# Substitutions in a nanobody modelled against 3-dehydroquinate dehydratase

The nanobody covered a surface of 3-dehydroquinate dehydratase, from a Marinimicrobia bacterium, formed by helix ends, their adjoining loops and both termini of the chain. Structures and outcomes alike were computed rather than measured, so every statement about binding is a prediction from a modelled interface.

Target sequence: MNILVLHGPNLNLIGVRSAQVGERVTLDKIDRSLRAKARELDVTLKNLQTHDVTKAITFLQRNRKWAHGLLFTPGPWAKSRYDILDTLELIDISTVEIHLTSEFSVGDYAKGSIFKKAAVSVKKGHPLQVYQEALTKLNEHLSSASSK

Starting nanobody: QVQLQESGGGLVQPGGSLRLSCAASGFKYIPRAMGWFRQAPGKEREFVAASTSNGRRINYADSVKGRFTISTDNAKNTVYLQMNSLNSGDTAVYYCAASLEFPDRLSDASEYSYWGQGTQVTVSS

A model of the two together, with the target as the first chain:
Amino acid sequence: MNILVLHGPNLNLIGVRSAQVGERVTLDKIDRSLRAKARELDVTLKNLQTHDVTKAITFLQRNRKWAHGLLFTPGPWAKSRYDILDTLELIDISTVEIHLTSEFSVGDYAKGSIFKKAAVSVKKGHPLQVYQEALTKLNEHLSSASSK
Amino acid sequence: QVQLQESGGGLVQPGGSLRLSCAASGFKYIPRAMGWFRQAPGKEREFVAASTSNGRRINYADSVKGRFTISTDNAKNTVYLQMNSLNSGDTAVYYCAASLEFPDRLSDASEYSYWGQGTQVTVSS
């Protein structure tokens, strides 16, 4: 199973904010934890973190045939990026939308997210746990009932 | 082994209705799209209808638009074709097809890697 991981703005700096909660969480820790879960589930990942909407759209479009699903942490894109929403709709990609708890996020981007209707699930949680839960949910959603 | 099994074909009078089913088995993942093609004797295979698994993209051949309806049941890995107002031009073997990859063009047979054996539909007075 082939899954895209798209991290939106500022997730690369989660370590700055998370130091205040007594456990330093970095994007590298998140990605390593997610890769460990992916190996357990026999899932192949392709990852992008970017602030550039054009790079995000290109990543989605170029991988539309390879990918079965998407783990998407939009951050502030959830408030206004209809161009990304249109891309998700056009490529028909099953998406779990991911948000972080207030200790790890500058704003509350889950509330009023434009991506909610396009997502098969919306998960909000601790960064070292929520990605594993999201991958598990997405893998279950995409697995065929007839595959015994 | 991946298999597509069509059912629901048969003999029907003009103006009648049939419902075709195609059950997919042995797939590890839900197909990205499933569809129907048909071939009459001595003619090239032609597109009838196709849908993505999430139902967001659906396409019909112009000759069946308004008369045929495609639907999917992902829990059963099954695609259906409801055929209403049948006429003699609909007489053909109907083939189910599936794609594991995103199809750029739902109507293009080359997008589909998996094919059923076909079910005969005959419209005769």

Numbering is sequential along each chain and follows no antibody scheme. Initially, the binder's CDR1 lay against the target's M1, H68 and C-terminal tail, CDR2 faced its acidic E89 and D92, and CDR3 met its basic R64 and K65. Each candidate introduced substitutions into the incumbent, the leading design at that point, and was compared with it.

## 1. F27H and R56Y

F27H in CDR1, together with R56Y in CDR2, was predicted to diminish binding sharply. F27 had hydrogen-bonded through its backbone to target S144, while R56 had formed a salt bridge with target E89 and a hydrogen bond to the A118 backbone. Tyrosine cannot form that bridge, but the candidate could not be placed reliably, and neither substitution could be singled out.

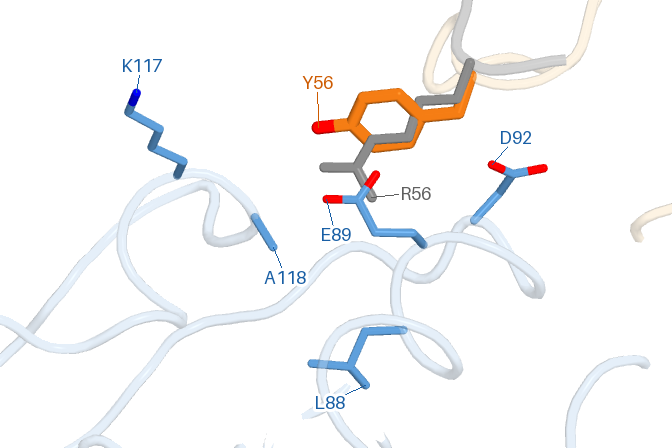
R56Y laid onto the earlier design's pose, with the old side chain gray, the new one orange and target residues, including E89, D92 and A118, blue. Dashes in these pictures mark polar contacts in a single prediction; some don't hold up in repeat predictions, and the text doesn't count them.

## 2. F27K and F102V

The pairing of F27K in CDR1 with F102V in CDR3 scored far below the incumbent. F102 had rested against target R64, K65, I91 and D92, a span that valine may be too short to cover. This remained conjecture, since the binding geometry was uncertain and position 27 had also changed.

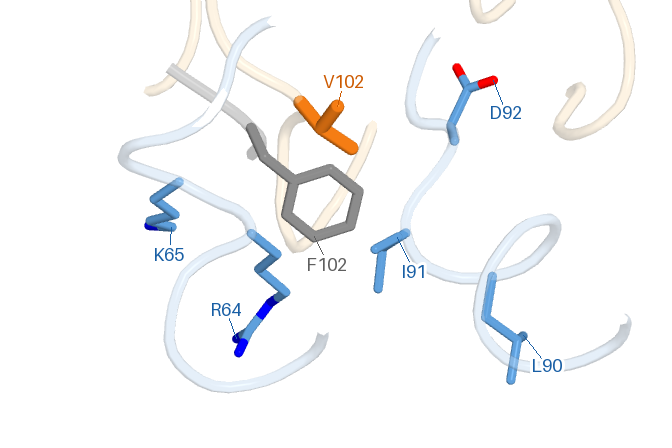
F102V beside target R64, K65, I91 and D92.

## 3. T52P and D104E

With T52P in CDR2 and D104E in CDR3, predicted binding was essentially unchanged, and neither was retained. Proline lay against target D92 as threonine had. The longer glutamate preserved the salt bridges to target R64 and K65, although binder E111 lost its own bridge to K65.

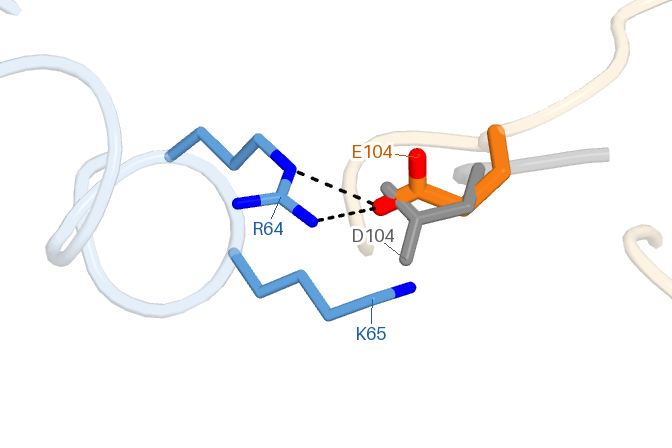
D104E beside target R64 and K65.

## 4. R56K

R56K in CDR2 scored level with the incumbent and was set aside. Lysine kept the salt bridge to target E89 but lost arginine's hydrogen bond to the target A118 backbone, while binder N54 gained one to target D92. The two basic side chains appeared interchangeable here.

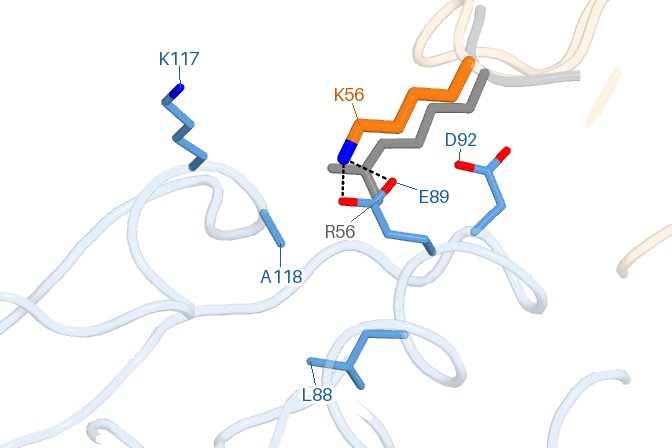
R56K beside target E89, D92 and A118.

## 5. Y29M and T52R

Y29M in CDR1 and T52R in CDR2 were jointly predicted to destabilize the complex. Methionine still lay against target M1 and H68 but lacked tyrosine's hydrogen bond to the M1 backbone. Arginine formed a salt bridge with target D92, yet binder R32 lost its hydrogen bonds to the target backbone at I91 and D92. The new charge pair may not have repaid these losses.

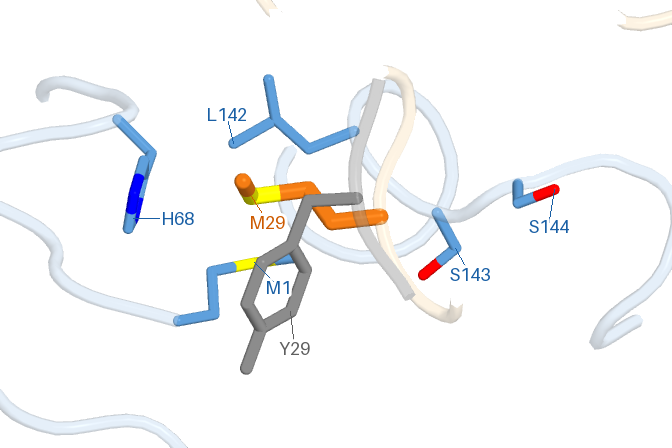
Y29M beside target M1 and H68.

## 6. N54Q and P103I

Carrying N54Q in CDR2 and P103I in CDR3, this candidate was predicted to bind more tightly and became the incumbent. N54 had simply leaned on target D92. The longer glutamine also reached target S94 and H141 with hydrogen bonds, and its backbone bonded to D92. Proline had only grazed target K65, and isoleucine made no lasting contact. The contacts pointed to Q54, although the substitutions were never separated.

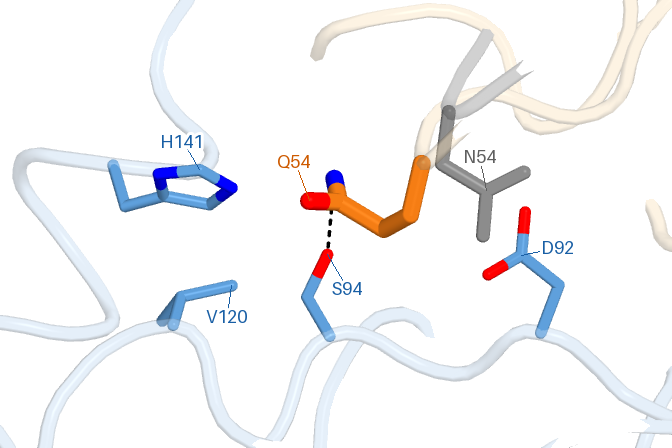
N54Q beside target D92, S94 and H141.

## 7. R56F

R56F in CDR2 was predicted to boost binding and was carried forward. In the incumbent, arginine had formed a salt bridge with target D92 and a hydrogen bond to the target A118 backbone. Phenylalanine gave up both, but still lay against target E89, D92 and A118 and bonded to D92 through its backbone. Despite the nearby acids, a nonpolar ring apparently suited this site better than a flexible cation, perhaps because it costs less to remove from water.

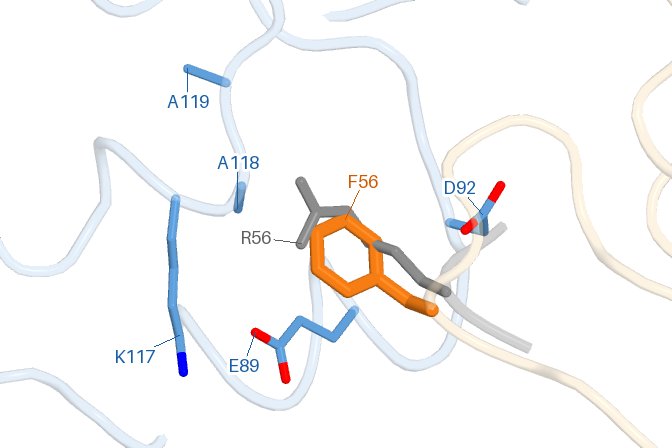
R56F beside target E89, D92 and A118.

## 8. F56D

F56D, at the same CDR2 position, was predicted to destabilize the complex severely. Aspartate still touched target E89, but lost the contact with A118 and the backbone hydrogen bond to D92, and brought its negative charge close to that of D92. Repulsion probably compounded the loss of the ring.

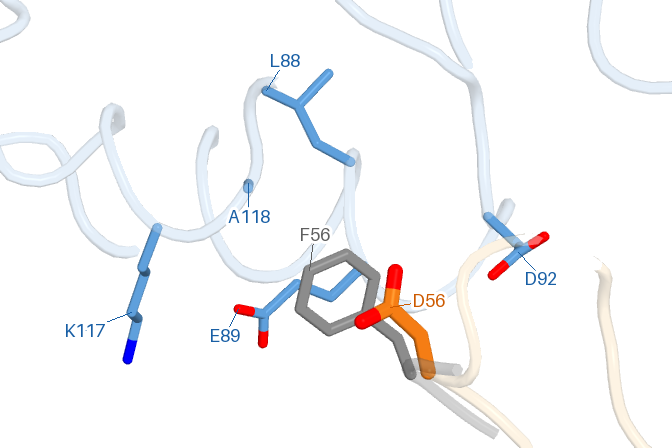
F56D beside target E89, D92 and A118.

## 9. F27V

F27V in CDR1 left predicted binding about where it was and was not kept. Phenylalanine had only brushed the target's tail at S146 and S147, and valine was equally peripheral at S144 and S147. The ring therefore seemed dispensable.

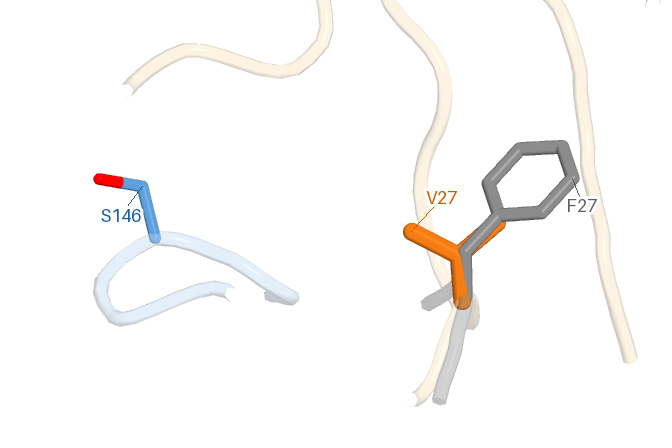
F27V beside target S146.

## 10. Y29E

The candidate bearing Y29E in CDR1 was predicted to bind more weakly. Tyrosine had lain across target M1 and H68, whereas glutamate touched M1 and hydrogen-bonded to H68. That bond may have been insufficient to offset placing a charge against a nonpolar methionine.

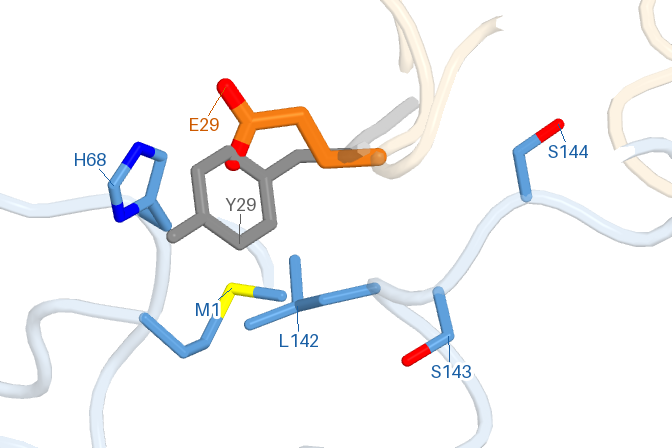
Y29E beside target M1 and H68.

## 11. F56E and R57N

Adjacent CDR2 substitutions, F56E and R57N, scored below the incumbent. Glutamate retained the backbone hydrogen bond to target D92 but lost contact with A118 and set a like charge near E89. Asparagine bonded to the backbone of target L90, which arginine had only skimmed. The result echoed F56D and suggested again that an acid was unwelcome here, though the share of R57N was unknown.

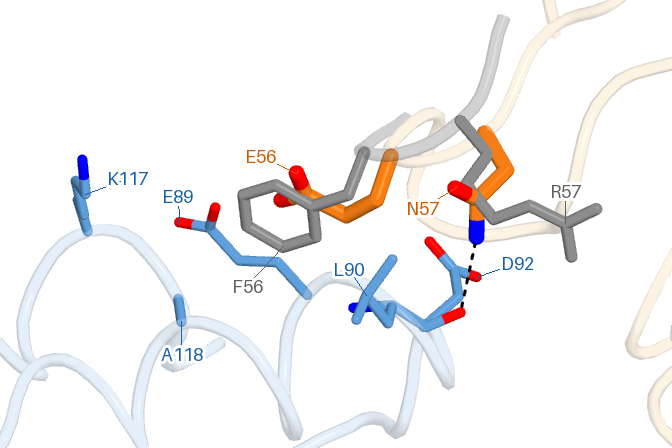
F56E and R57N beside target E89, L90, D92 and A118.

## 12. Y29S and S53N

Y29S in CDR1, combined with S53N in CDR2, made no appreciable difference to predicted binding, so the incumbent stood. Serine touched target M1 but no longer H68, and position 53 kept its backbone hydrogen bond to target D92. Binder G26 and F27 gained backbone bonds to target A145, which may have compensated for the missing ring and for binder Q54 losing hold of target S94.

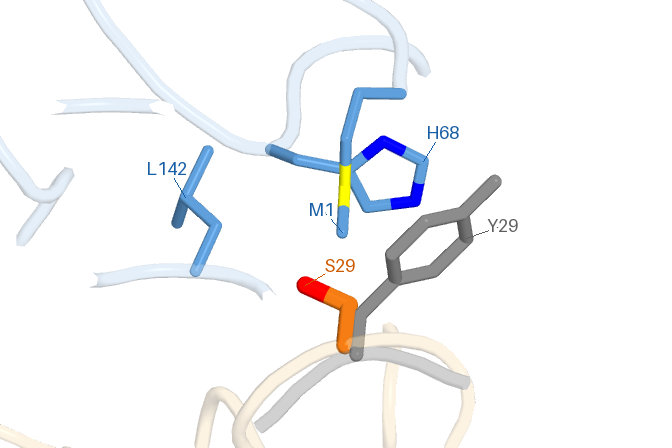
Y29S beside target M1 and H68.

## 13. T52G and E101P

Together, T52G in CDR2 and E101P in CDR3 were predicted to stabilize the complex, and both entered the incumbent. Threonine had touched and hydrogen-bonded to target D92, which glycine scarcely reached. Proline lightly met target K65, where glutamate had made no persistent contact. Binder R57 settled against target L90 and D92, and the F27 backbone bonded to target S147. The substituted residues' own contacts did not explain the gain; glycine may have let CDR2 settle, or proline may have stiffened CDR3.

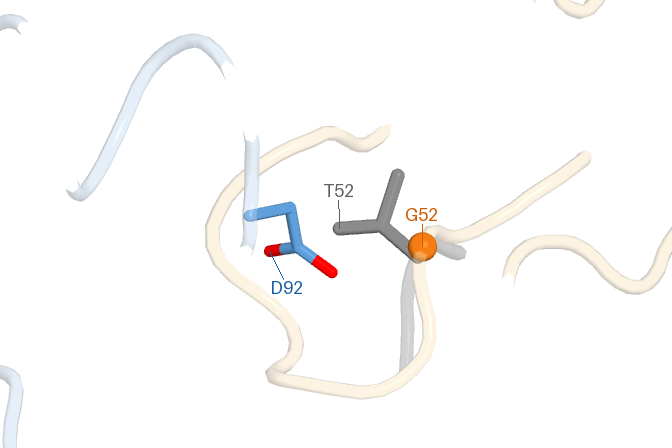
T52G beside target D92.

## 14. Y29D

Y29D in CDR1 was predicted to diminish binding. Aspartate stayed against target H68 but lost tyrosine's contact with M1, including the hydrogen bond to its backbone, and binder F27 lost its bond to target S147. Since glutamate had also fared poorly while serine, in a pair, had been tolerated, negative charge seemed a likelier cause than size alone.

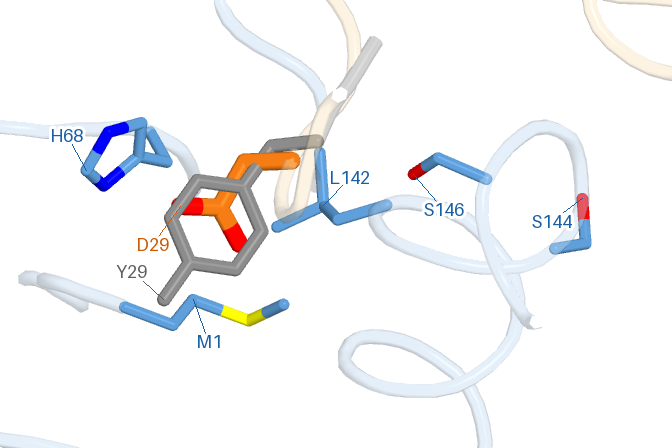
Y29D beside target M1 and H68.

## 15. G52T and F56Y

With G52T and F56Y, both in CDR2, the nanobody was predicted to bind more weakly. Threonine restored its hydrogen bond to target D92, and tyrosine bonded to the target K117 backbone while losing phenylalanine's contact with A118. Binder R57 no longer rested on target L90 and D92, reversing the change seen in candidate 13. The added hydrogen bonds brought no net benefit, but the cost could not be assigned to either substitution.

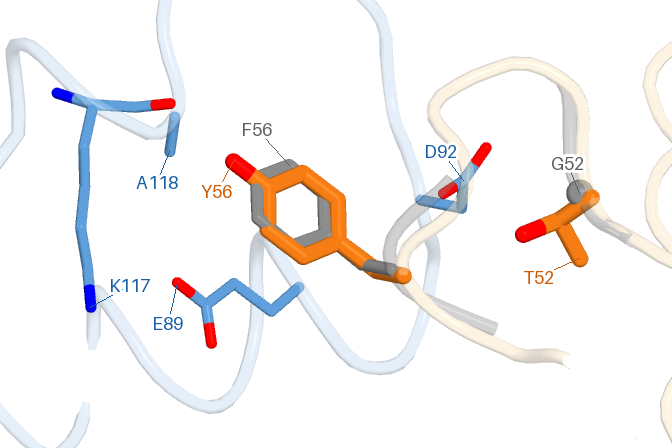
G52T and F56Y beside target E89, D92, K117 and A118.

## 16. I58T

I58T in CDR2 scored on a par with the incumbent and was not adopted. Neither side chain made sustained contact with the target, which plausibly explained the indifference, although binder R57 gained a hydrogen bond to the target L90 backbone.

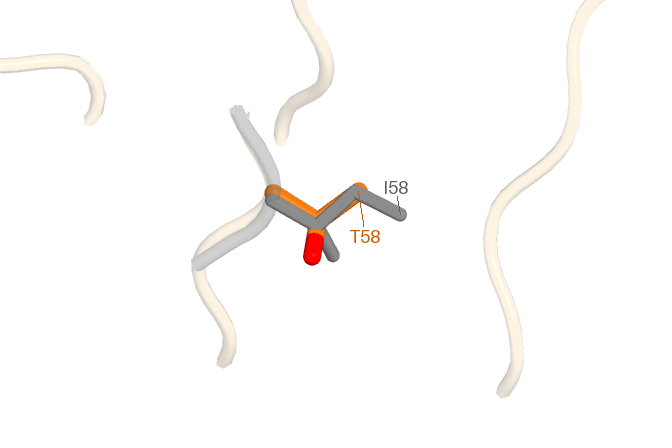
I58T, with no target residue close enough to be drawn.

## 17. G55T

Predicted binding held steady with G55T in CDR2, leaving the incumbent in place. Both residues hydrogen-bonded to target D92 through the backbone, an interaction that needs no particular side chain. Binder R57 lost contact with target L90 without evident net cost.

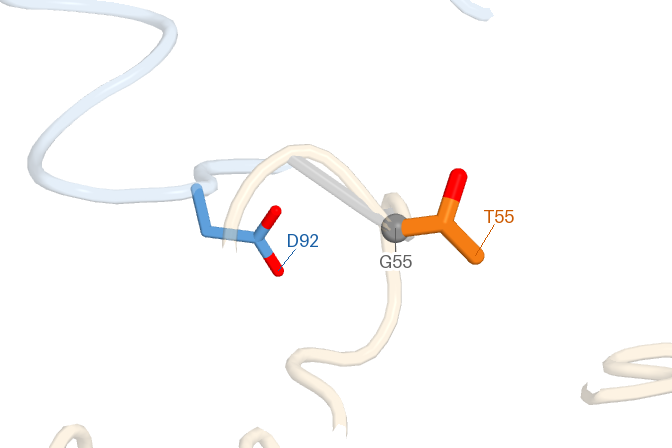
G55T beside target D92.

## 18. F27M and F102L

F27M in CDR1 with F102L in CDR3 scored below the incumbent. The backbone hydrogen bond from position 27 shifted from target S147 to S144, and leucine met target R64, K65 and I91 just as phenylalanine had, so the contacts offered little explanation. The earlier tolerance of F27V cast suspicion on losing the ring at 102, but that change was never tested alone.

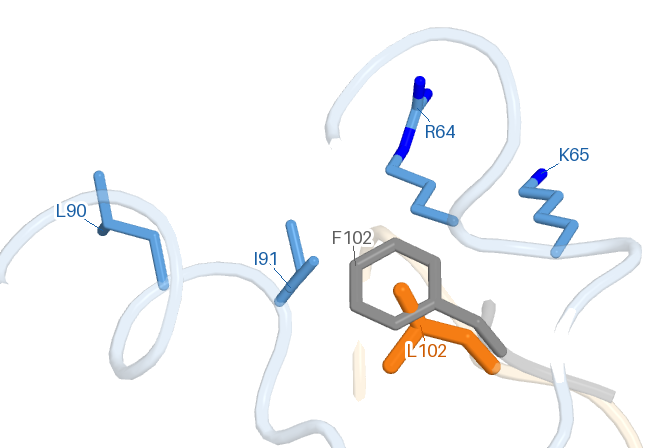
F102L beside target R64, K65 and I91.

## The resulting design and the target's preferences

Candidate 13 was the best design overall. It carried T52G, N54Q, R56F, E101P and P103I, scored far above the starting nanobody and had a confidently modelled interface.

Final nanobody: QVQLQESGGGLVQPGGSLRLSCAASGFKYIPRAMGWFRQAPGKEREFVAASGSQGFRINYADSVKGRFTISTDNAKNTVYLQMNSLNSGDTAVYYCAASLPFIDRLSDASEYSYWGQGTQVTVSS

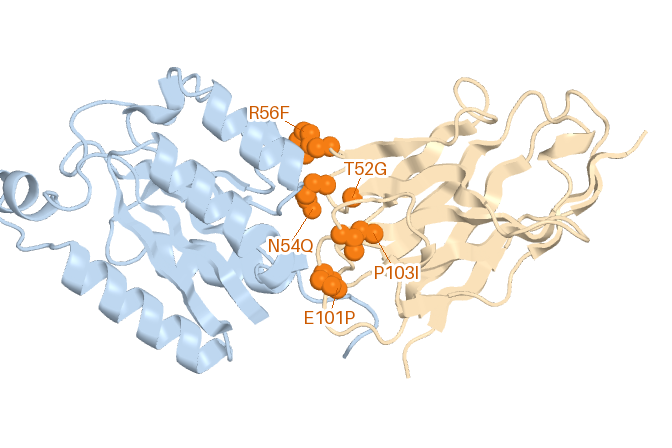
The whole final complex, with the target pale blue, the binder pale orange and side chains that differ from the start shown as orange spheres.

The predictions favored a CDR2 that surrounded target D92 with backbone hydrogen bonds from binder positions 53 to 57. The clearest side-chain preference was for phenylalanine at 56, against target E89 and A118. Glutamine at 54, reaching target S94, and glycine at 52 were also favored, though only alongside I103 and P101, respectively.

Elsewhere, the favored design kept binder Y29 against target M1 and H68, F102 against target R64, K65 and I91, and an acid at 104 paired with R64 and K65. Binder R32 bonded to the target backbone, while K28 and I30 held the target's tail through their own backbones; these positions were never varied. Positions 27, 55 and 58 each tolerated a substitution.

The predictions argued against acids at binder positions 29 and 56 and, less conclusively, against replacing the ring at 102 with a smaller aliphatic side chain. Extra salt bridges or hydrogen bonds did not reliably improve predicted binding.